User: The target is an RNA polymerase sigma factor 70 region 4 type 2 domain-containing protein from a Bacillota bacterium.

Target sequence: MKVLKHIKKYVEGELFNYPIYKEALLQIKENTFLQQSANNLVPATKDKVPHPFLDRSTIRMEASISAIEDVLSILPEKYRRLIELRYFRSYKVGQVVDELDICVRNFFNYRDEAISFFAVRFGLI

Starting nanobody, numbered sequentially: QVQLQESGGGLVQAGGSLRLSCAASGSFTFYYGMTWYRQAPGKQREWVATMYNSGRTKYASSVEGRFTLSRDNAKNTVYLQMNSLKPEDTAVYYCNLRAVLSEYWGQGTQVTVSS

This is the structural model for those sequences.
């Protein structure tokens, strides 16, 4: 199935944002963990913990992360490694094909196949 | 899979320094956090410091200014430089790596700071 160009761009944008979103949410979770310090719980201000994970932007980041990880958990390893190298580590196409020992044509074929899985999970097709 | 090996622990006098290493072996791909935790006898594990894939670092208030994270990507290793050590820093230090779908732990390295 051929995925429309604007859908590919949207999926690619979310994939490039994934490490940024993960890092941001990890920082939020660690701030909560710090307030639970010593015994992993800090009871002094438990009821005053900010609710950043109820914020609309946090909810959107979590939804994007969850959808991406759902797809990654079912993708064959070769596709998952391609996504990680290209989008999470920002390798250029040449670096990815060298690392995976594939040709450029196969890179784009595998990339487009993987994008279709993300597009389905995102409800875009 | 990835295995983590901590090293660099030992016995040191208060005010001294140690550098811990966490070396990742196996297929090293992407992680979004590599974290040091520590656990003193009879206490629960506590967060010490995190290095994100971006290179940003964050420290627990108890160690900020004394501990510094760095990394050597060629060796797949993250370092924790511990300066101005205090007896309350005595603990087993654990390295944790958060990958996309998995989490890895080292076996720990003992740090003992004598007064």
């Amino acid at each position: 199935m051929k995925v429309l160009k604007h859908i590919k761009k949207y999926v690619e944008g979310e994939l490039f944002n994934y490490p940024i979103y993960k890092e941001a949410l990890l920082q939020i979770k660690e701030n909560t963990f710090l307030q639970q310090s010593a015994n992993n719980l800090v009871p002094a201000t438990k009821d005053k913990v900010p609710h950043p994970f109820l914020d609309r932007s946090t909810i959107r980041m979590e939804a994007s992360i969850s959808a991406i990880e759902d797809v990654l958990s079912i993708l064959p390893e070769k596709y998952r490694r391609l996504i990680e190298l290209r989008y999470f580590r920002s390798y250029k196409v040449g670096q990815v094909v060298d690392e995976l020992d594939i040709c450029v044509r196969n890179f784009f074929n595998y990339r487009d196949e993987a994008i279709s899985f993300f597009a389905v999970r995102f409800g875009l097709i | 899979q990835v295995q983590l090996q901590e090293s660099g622990g030992g016995l040191v006098q208060a005010g001294g320094s140690l550098r811990l290493s966490c070396a990742a072996s196996g297929s090293f791909t992407f992680y979004y956090g590599m974290t040091w935790y520590r656990q003193a006898p009879g206490k629960q594990r506590e967060w010490v410091a995190t290095m994100y894939n971006s290179g940003r670092t964050k420290y627990a208030s108890s160690v900020e200014g004394r501990f510094t994270l760095s990394r050597d990507n060629a060796k797949n290793t993250v370092y924790l430089q511990m300066n101005s050590l205090k007896p309350e820093d005595t603990a087993v230090y654990y390295c944790n790596l958060r990958a996309v779908l998995s989490e890895y732990w080292g076996q720990g390295t003992q740090v003992t700071v004598s007064s």

All structures and binding effects here are predicted, not measured. What does Y52L+R56N do to the nanobody?

Reply: This mutant is predicted to bind worse. In CDR2, Tyr52 lies against target Glu23, Leu26 and Gln27 and hydrogen-bonds to Glu30, while Arg56 forms a salt bridge with target Glu23. The replacements lack the hydroxyl and the charge, and no reliable pose emerges.

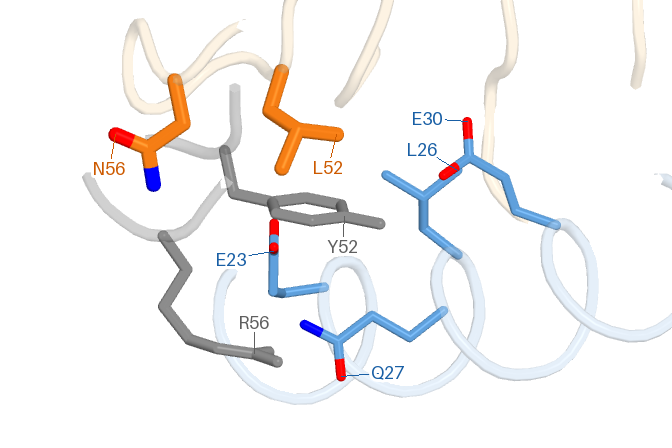
Y52L+R56N, with old side chains gray, new ones orange, and target Glu23, Leu26, Gln27 and Glu30 blue. Throughout, dashed lines are the polar contacts of just the one model drawn; the text counts only contacts that most of the models share.

User: What about G33L+V100I?

Reply: It comes out behind in the prediction. Gly33 in CDR1 grazes target Leu26, and Val100 in CDR3 rests on target Tyr18 and Phe88. Added bulk may crowd either site, but the mutant's placement is uncertain.

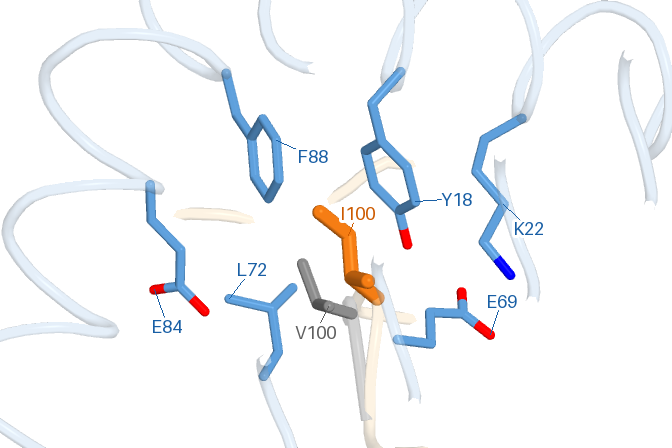
V100I overlaid on the template's pose, near target Tyr18, Glu84 and Phe88.

User: And Y52L alone?

Reply: It is expected to reduce affinity. No dependable complex is modelled, but leucine offers neither tyrosine's flat ring nor its hydrogen bond to target Glu30, suggesting that hydrophobicity alone is insufficient here.

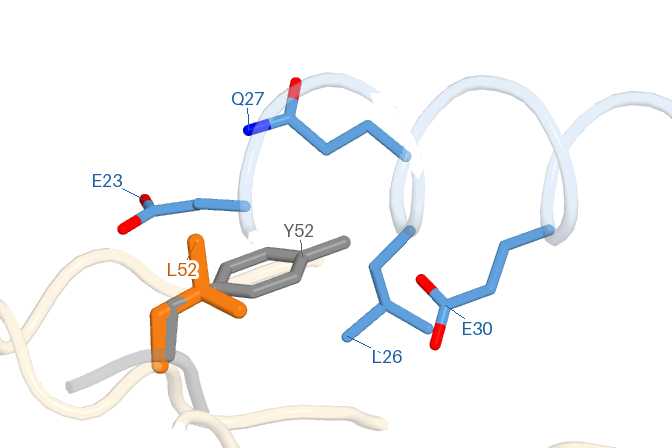
Y52L overlaid on the template's pose, with target Glu23, Leu26, Gln27 and Glu30.

User: How does Y52S+V100R fare?

Reply: It underperforms in silico, with no clear binding mode. Serine keeps a hydroxyl but is probably too short to replace Tyr52, and arginine puts a long, charged chain where valine meets the target's aromatic rings.

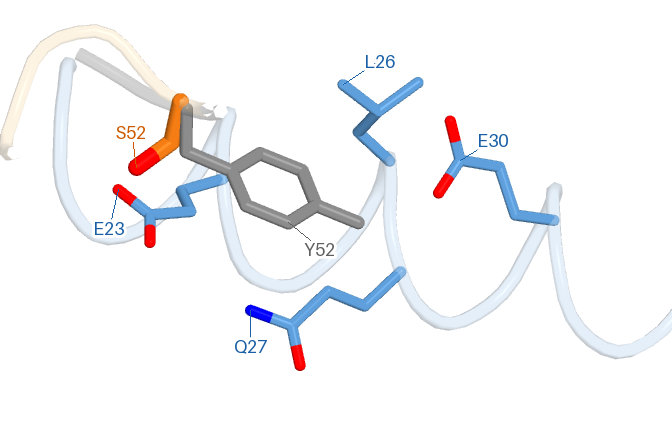
Y52S on the template's pose, beside target Glu23, Leu26, Gln27 and Glu30.

User: What happens with S54R+V100S?

Reply: This mutant is predicted to bind far better and becomes the template. In CDR2, Arg54 replaces serine's hydrogen bond to target Glu23 with a salt bridge. Ser100 trades valine's packing for a backbone hydrogen bond to target Tyr18 and a hydrogen bond to Glu84. Elsewhere, binder Thr29 gains packing against target Glu84, while binder Tyr32 loses its hydrogen bond to target Lys22. Both changes give acidic residues suitable partners, which may explain the gain, though neither can be credited alone.

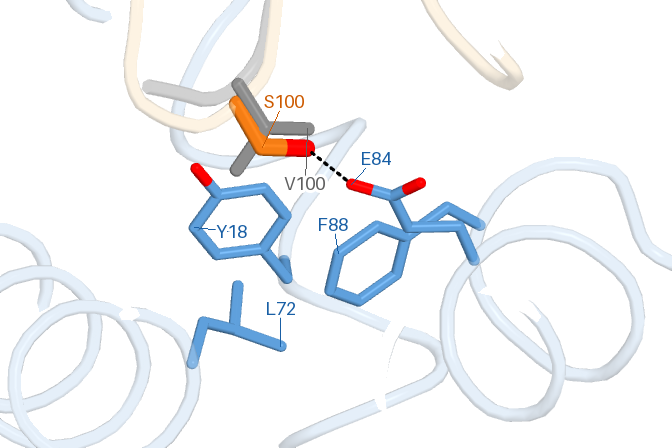
V100S among target Tyr18, Leu72, Glu84 and Phe88.

User: What about L101V?

Reply: It is expected to be a much weaker binder. Leu101 in CDR3 sits against target Glu69, Leu72 and Ser73. The mutant cannot be placed reliably, but the shorter, beta-branched valine may fail to reach that helix.

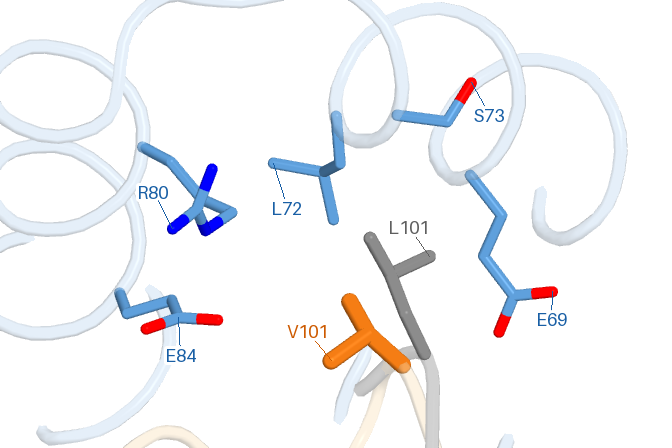
L101V overlaid on the template's pose, near target Glu69, Leu72 and Ser73.

User: And T35L+R56S?

Reply: Predicted binding is about the same, so the template stays. Thr35 in CDR1 only brushes target Glu30; Leu35 packs against target Leu26, while binder Arg98 loses that contact, perhaps an even exchange. Arg56 now merely skims target Gln27, so little seems lost when Ser56 makes no lasting contact.

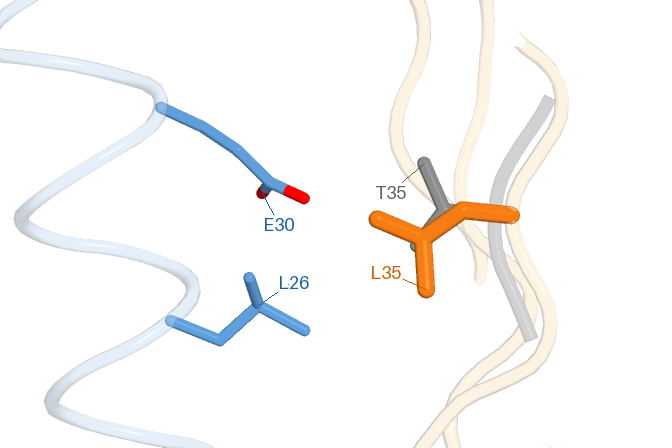
T35L beside target Leu26 and Glu30.

User: What does R56H+L101R do?

Reply: It comes out far behind in the prediction. His56 meets target Glu23, but Arg101 gives up leucine's packing and finds no stable partner. The nanobody shifts: its Phe30 gains contact with target Glu69 and Leu72, and its Thr29 loses target Glu84, Leu85 and Arg89. This fits an anchoring role for Leu101.

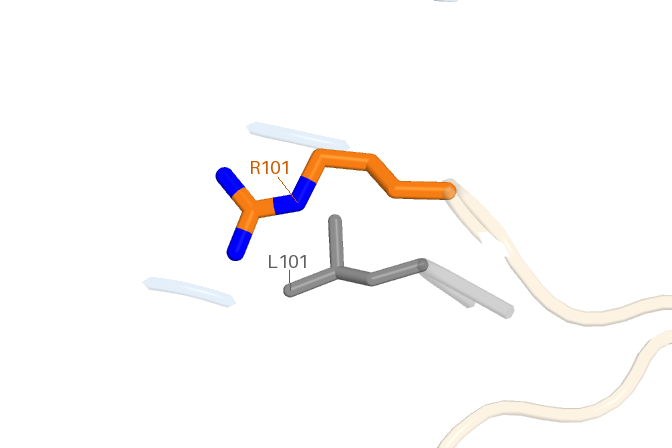
L101R with the old binder overlaid on the new pose, and no target residue close enough to draw.

User: How about N53K?

Reply: It is expected to reduce affinity sharply. Asn53 in CDR2 makes only glancing contact with target Glu23 and Phe88, and the mutant lacks a trustworthy pose, so the contacts do not explain the loss.

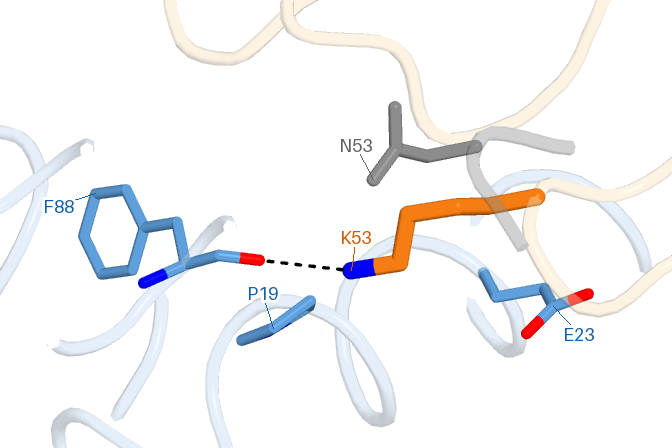
N53K near target Pro19, Glu23 and Phe88.

User: And F30L+N53Y?

Reply: The pair is predicted to bind far worse, with no settled pose. Phe30 in CDR1 nestles among target Pro19, Glu84, Phe88 and Arg89. Leucine may fill that site poorly, and tyrosine may be too large at position 53.

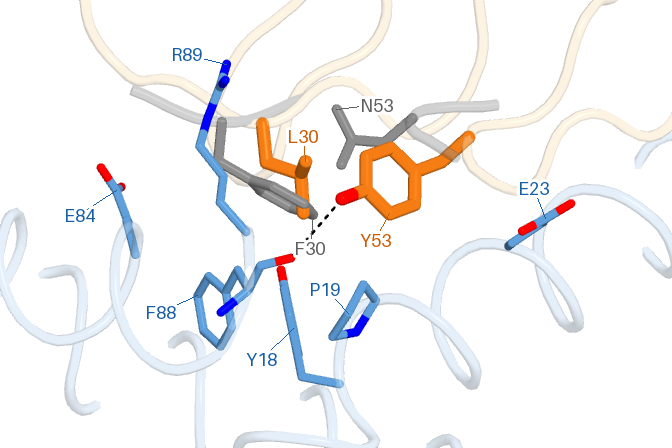
F30L+N53Y with target Pro19, Glu23, Glu84, Phe88 and Arg89.

User: What about Y52H+R98E?

Reply: It underperforms badly in silico. Arg98 in CDR3 leans on target Leu26, close to the like-charged Lys29. Glutamate could relieve that repulsion but may sacrifice packing, while histidine may not bridge to target Glu30 as tyrosine does. The mutant's geometry remains unresolved.

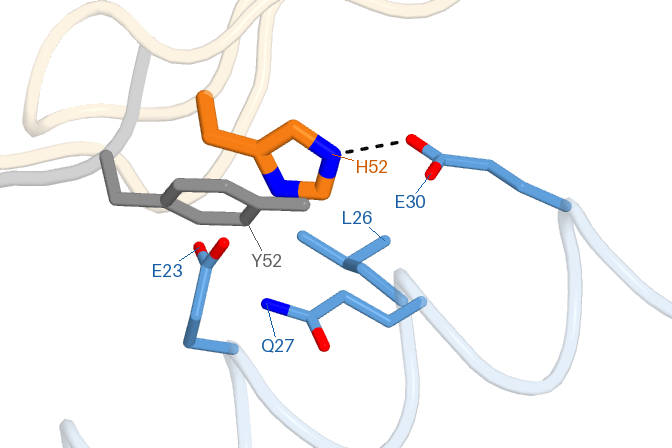
Y52H beside target Glu23, Leu26, Gln27 and Glu30.

User: How does Y52L+L101G compare?

Reply: It is expected to be a far weaker binder and has no convincing pose. Y52L is already unfavorable alone, and glycine removes the side chain that covers target Leu72, probably weakening another patch.

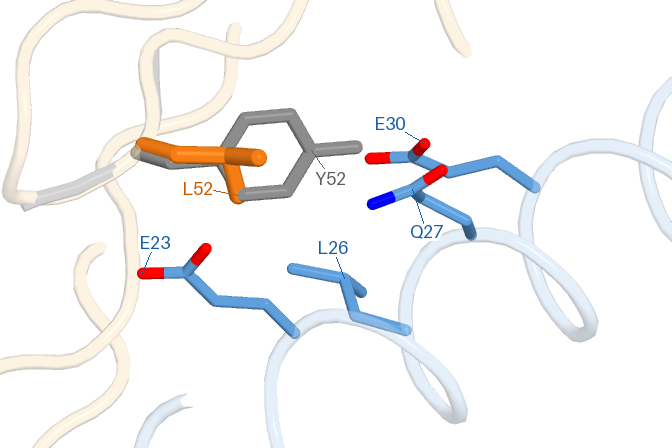
Y52L superimposed on the template's pose, with target Glu23, Leu26, Gln27 and Glu30.

User: And F30Y+S100Y?

Reply: This mutant falls far behind in the prediction. Position 30 gains a hydroxyl at a packed site, and a large ring replaces the serine bonded to target Tyr18 and Glu84. Crowding is plausible, though no reliable structure shows it.

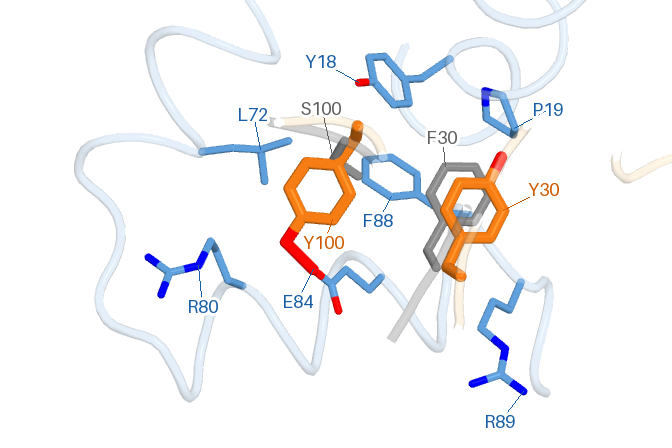
F30Y+S100Y near target Tyr18, Pro19, Glu84 and Phe88.

User: What does Y32G+Y52W do?

Reply: It is predicted to bind much worse, and its placement is unclear. Glycine removes the CDR1 ring lying on target Lys22 and Leu26. Tryptophan keeps position 52 aromatic but is bulkier and lacks the hydroxyl. Either change could be responsible.

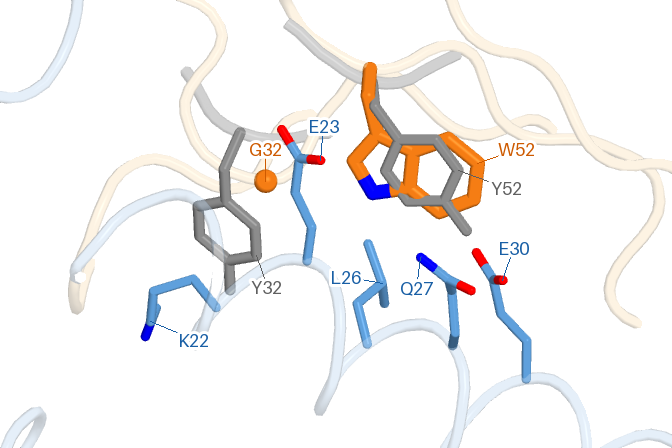
Y32G+Y52W overlaid on the template's pose, near target Lys22, Leu26 and Glu30.

User: What about F28E?

Reply: It is expected to enhance affinity and joins S54R+V100S in the template. Phe28 in CDR1 has no persistent target contact, whereas Glu28 just reaches target Arg80. Replacing an unused hydrophobic ring with an acid near a positive charge may help, although so light a contact is weak evidence. Binder Ser100 meanwhile loses its backbone hydrogen bond to target Tyr18.

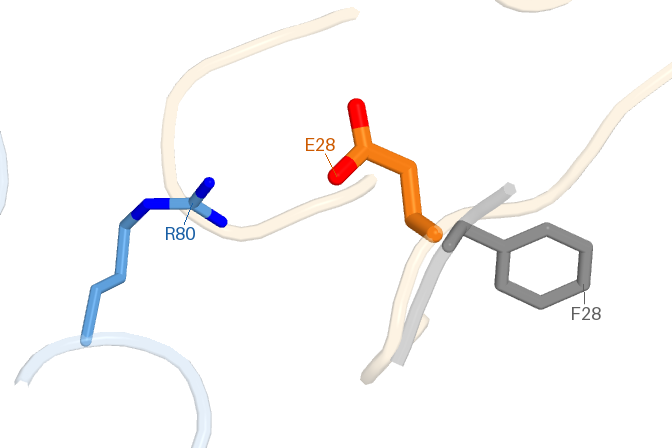
F28E beside target Arg80.

User: And N53E+S100V?

Reply: It underperforms heavily in silico. In this template, Asn53 hydrogen-bonds through its backbone to target Glu23 and also bonds to the backbone of target Phe88. Glu53 instead forms a salt bridge with target Arg89, and Val100 adds target Phe88 to serine's packing against Tyr18. However, binder Thr29 loses target Arg81 and Leu85, and binder Lys58 loses its salt bridge to target Glu30. The losses apparently outweigh the gains.

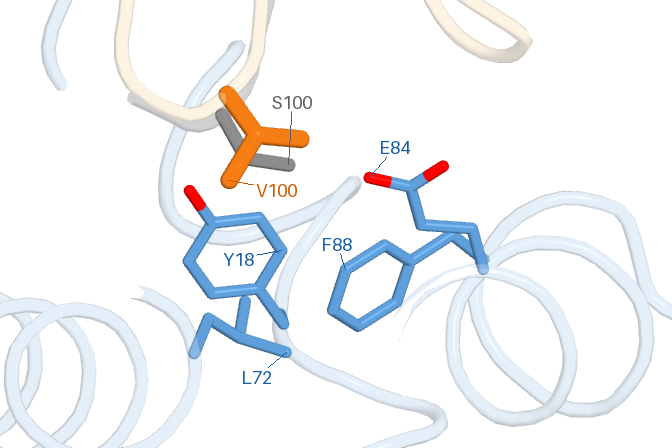
S100V among target Tyr18, Leu72, Glu84 and Phe88.

User: How does R98L+S100V fare?

Reply: A much weaker binder is expected, with no well-defined pose. Leucine removes the charge near target Lys29 but may not reproduce arginine's packing against target Leu26. Valine removes the hydroxyl at position 100, and the effects cannot be separated.

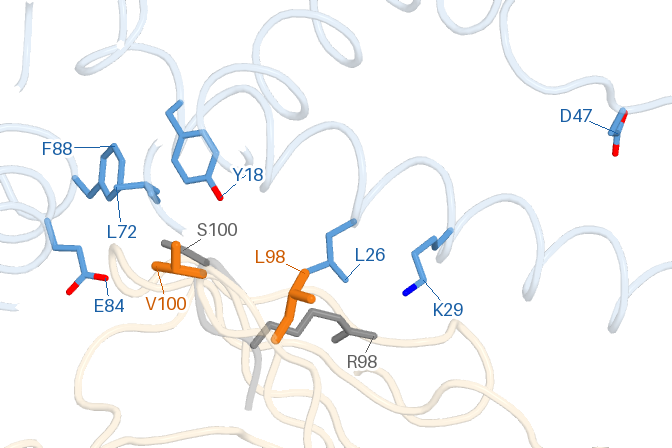
R98L+S100V with target Tyr18, Leu26, Lys29 and Glu84.

User: What about Y52L+R98F?

Reply: It comes out far behind in the prediction. Phenylalanine could in principle cover target Leu26, but no credible pose supports that. Since Y52L is unfavorable by itself, this says little about position 98.

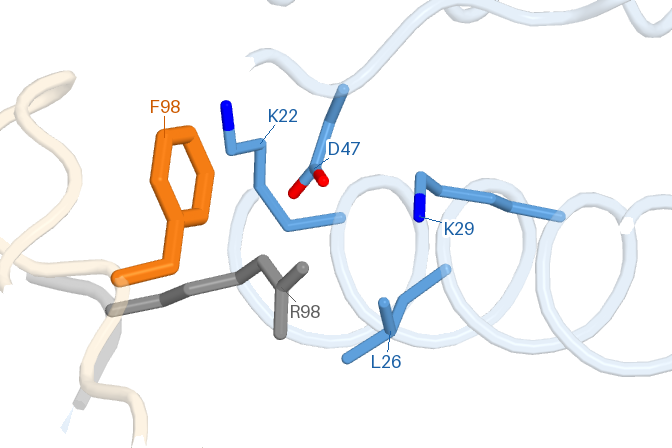
R98F overlaid on the template's pose, near target Lys22, Leu26, Lys29 and Asp47.

User: And Y52R+R98N?

Reply: It is predicted to bind far worse, with its docking uncertain. Arginine might pair with target Glu23 or Glu30, but it lacks tyrosine's ring, and the shorter Asn98 may also lose hold of target Leu26.

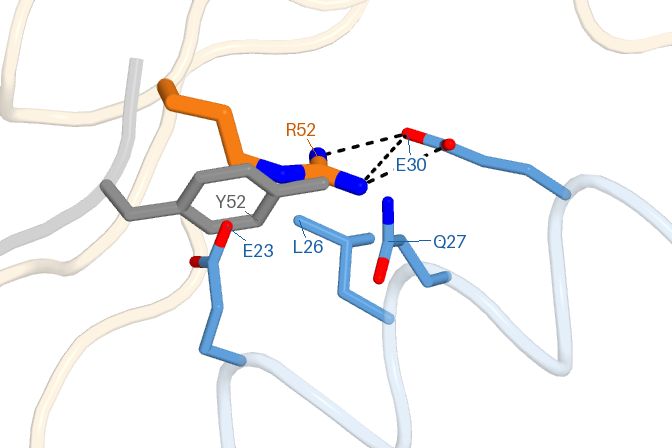
Y52R beside target Glu23, Leu26, Gln27 and Glu30.

User: Which design is best overall?

Reply: F28E+S54R+V100S, which is predicted to bind far better than the starting nanobody and has a confidently modelled interface.

Its sequence: QVQLQESGGGLVQAGGSLRLSCAASGSETFYYGMTWYRQAPGKQREWVATMYNRGRTKYASSVEGRFTLSRDNAKNTVYLQMNSLKPEDTAVYYCNLRASLSEYWGQGTQVTVSS

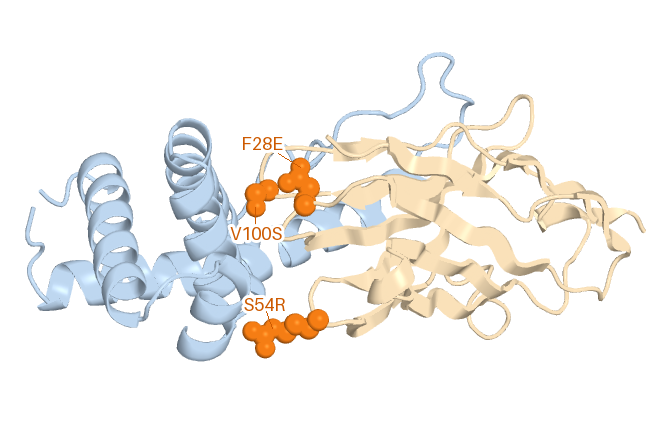
The whole final complex, with the target pale blue, the binder pale orange and the changed side chains as orange spheres.

User: What does this target want from a binder?

Reply: The predictions favor tyrosine at 52, packing along the target helix and bonding to its Glu30, and leucine at 101 against target Leu72. Binder Phe30, Tyr32 and framework Trp47 supply further aromatic packing, while Thr29, Thr50, Asn53 and Lys58 supply polar bonds, although of these only Asn53 is changed alone.

They also favor an acid at 28, near target Arg80, and arginine at 54 together with a small, polar serine at 100, though Arg54's salt bridge is not among the final model's main contacts.

They argue against replacing Tyr52, shortening Leu101 or putting lysine at 53. Arg98 is best kept despite nearby target Lys29, with the caveat that every replacement for it comes with another change.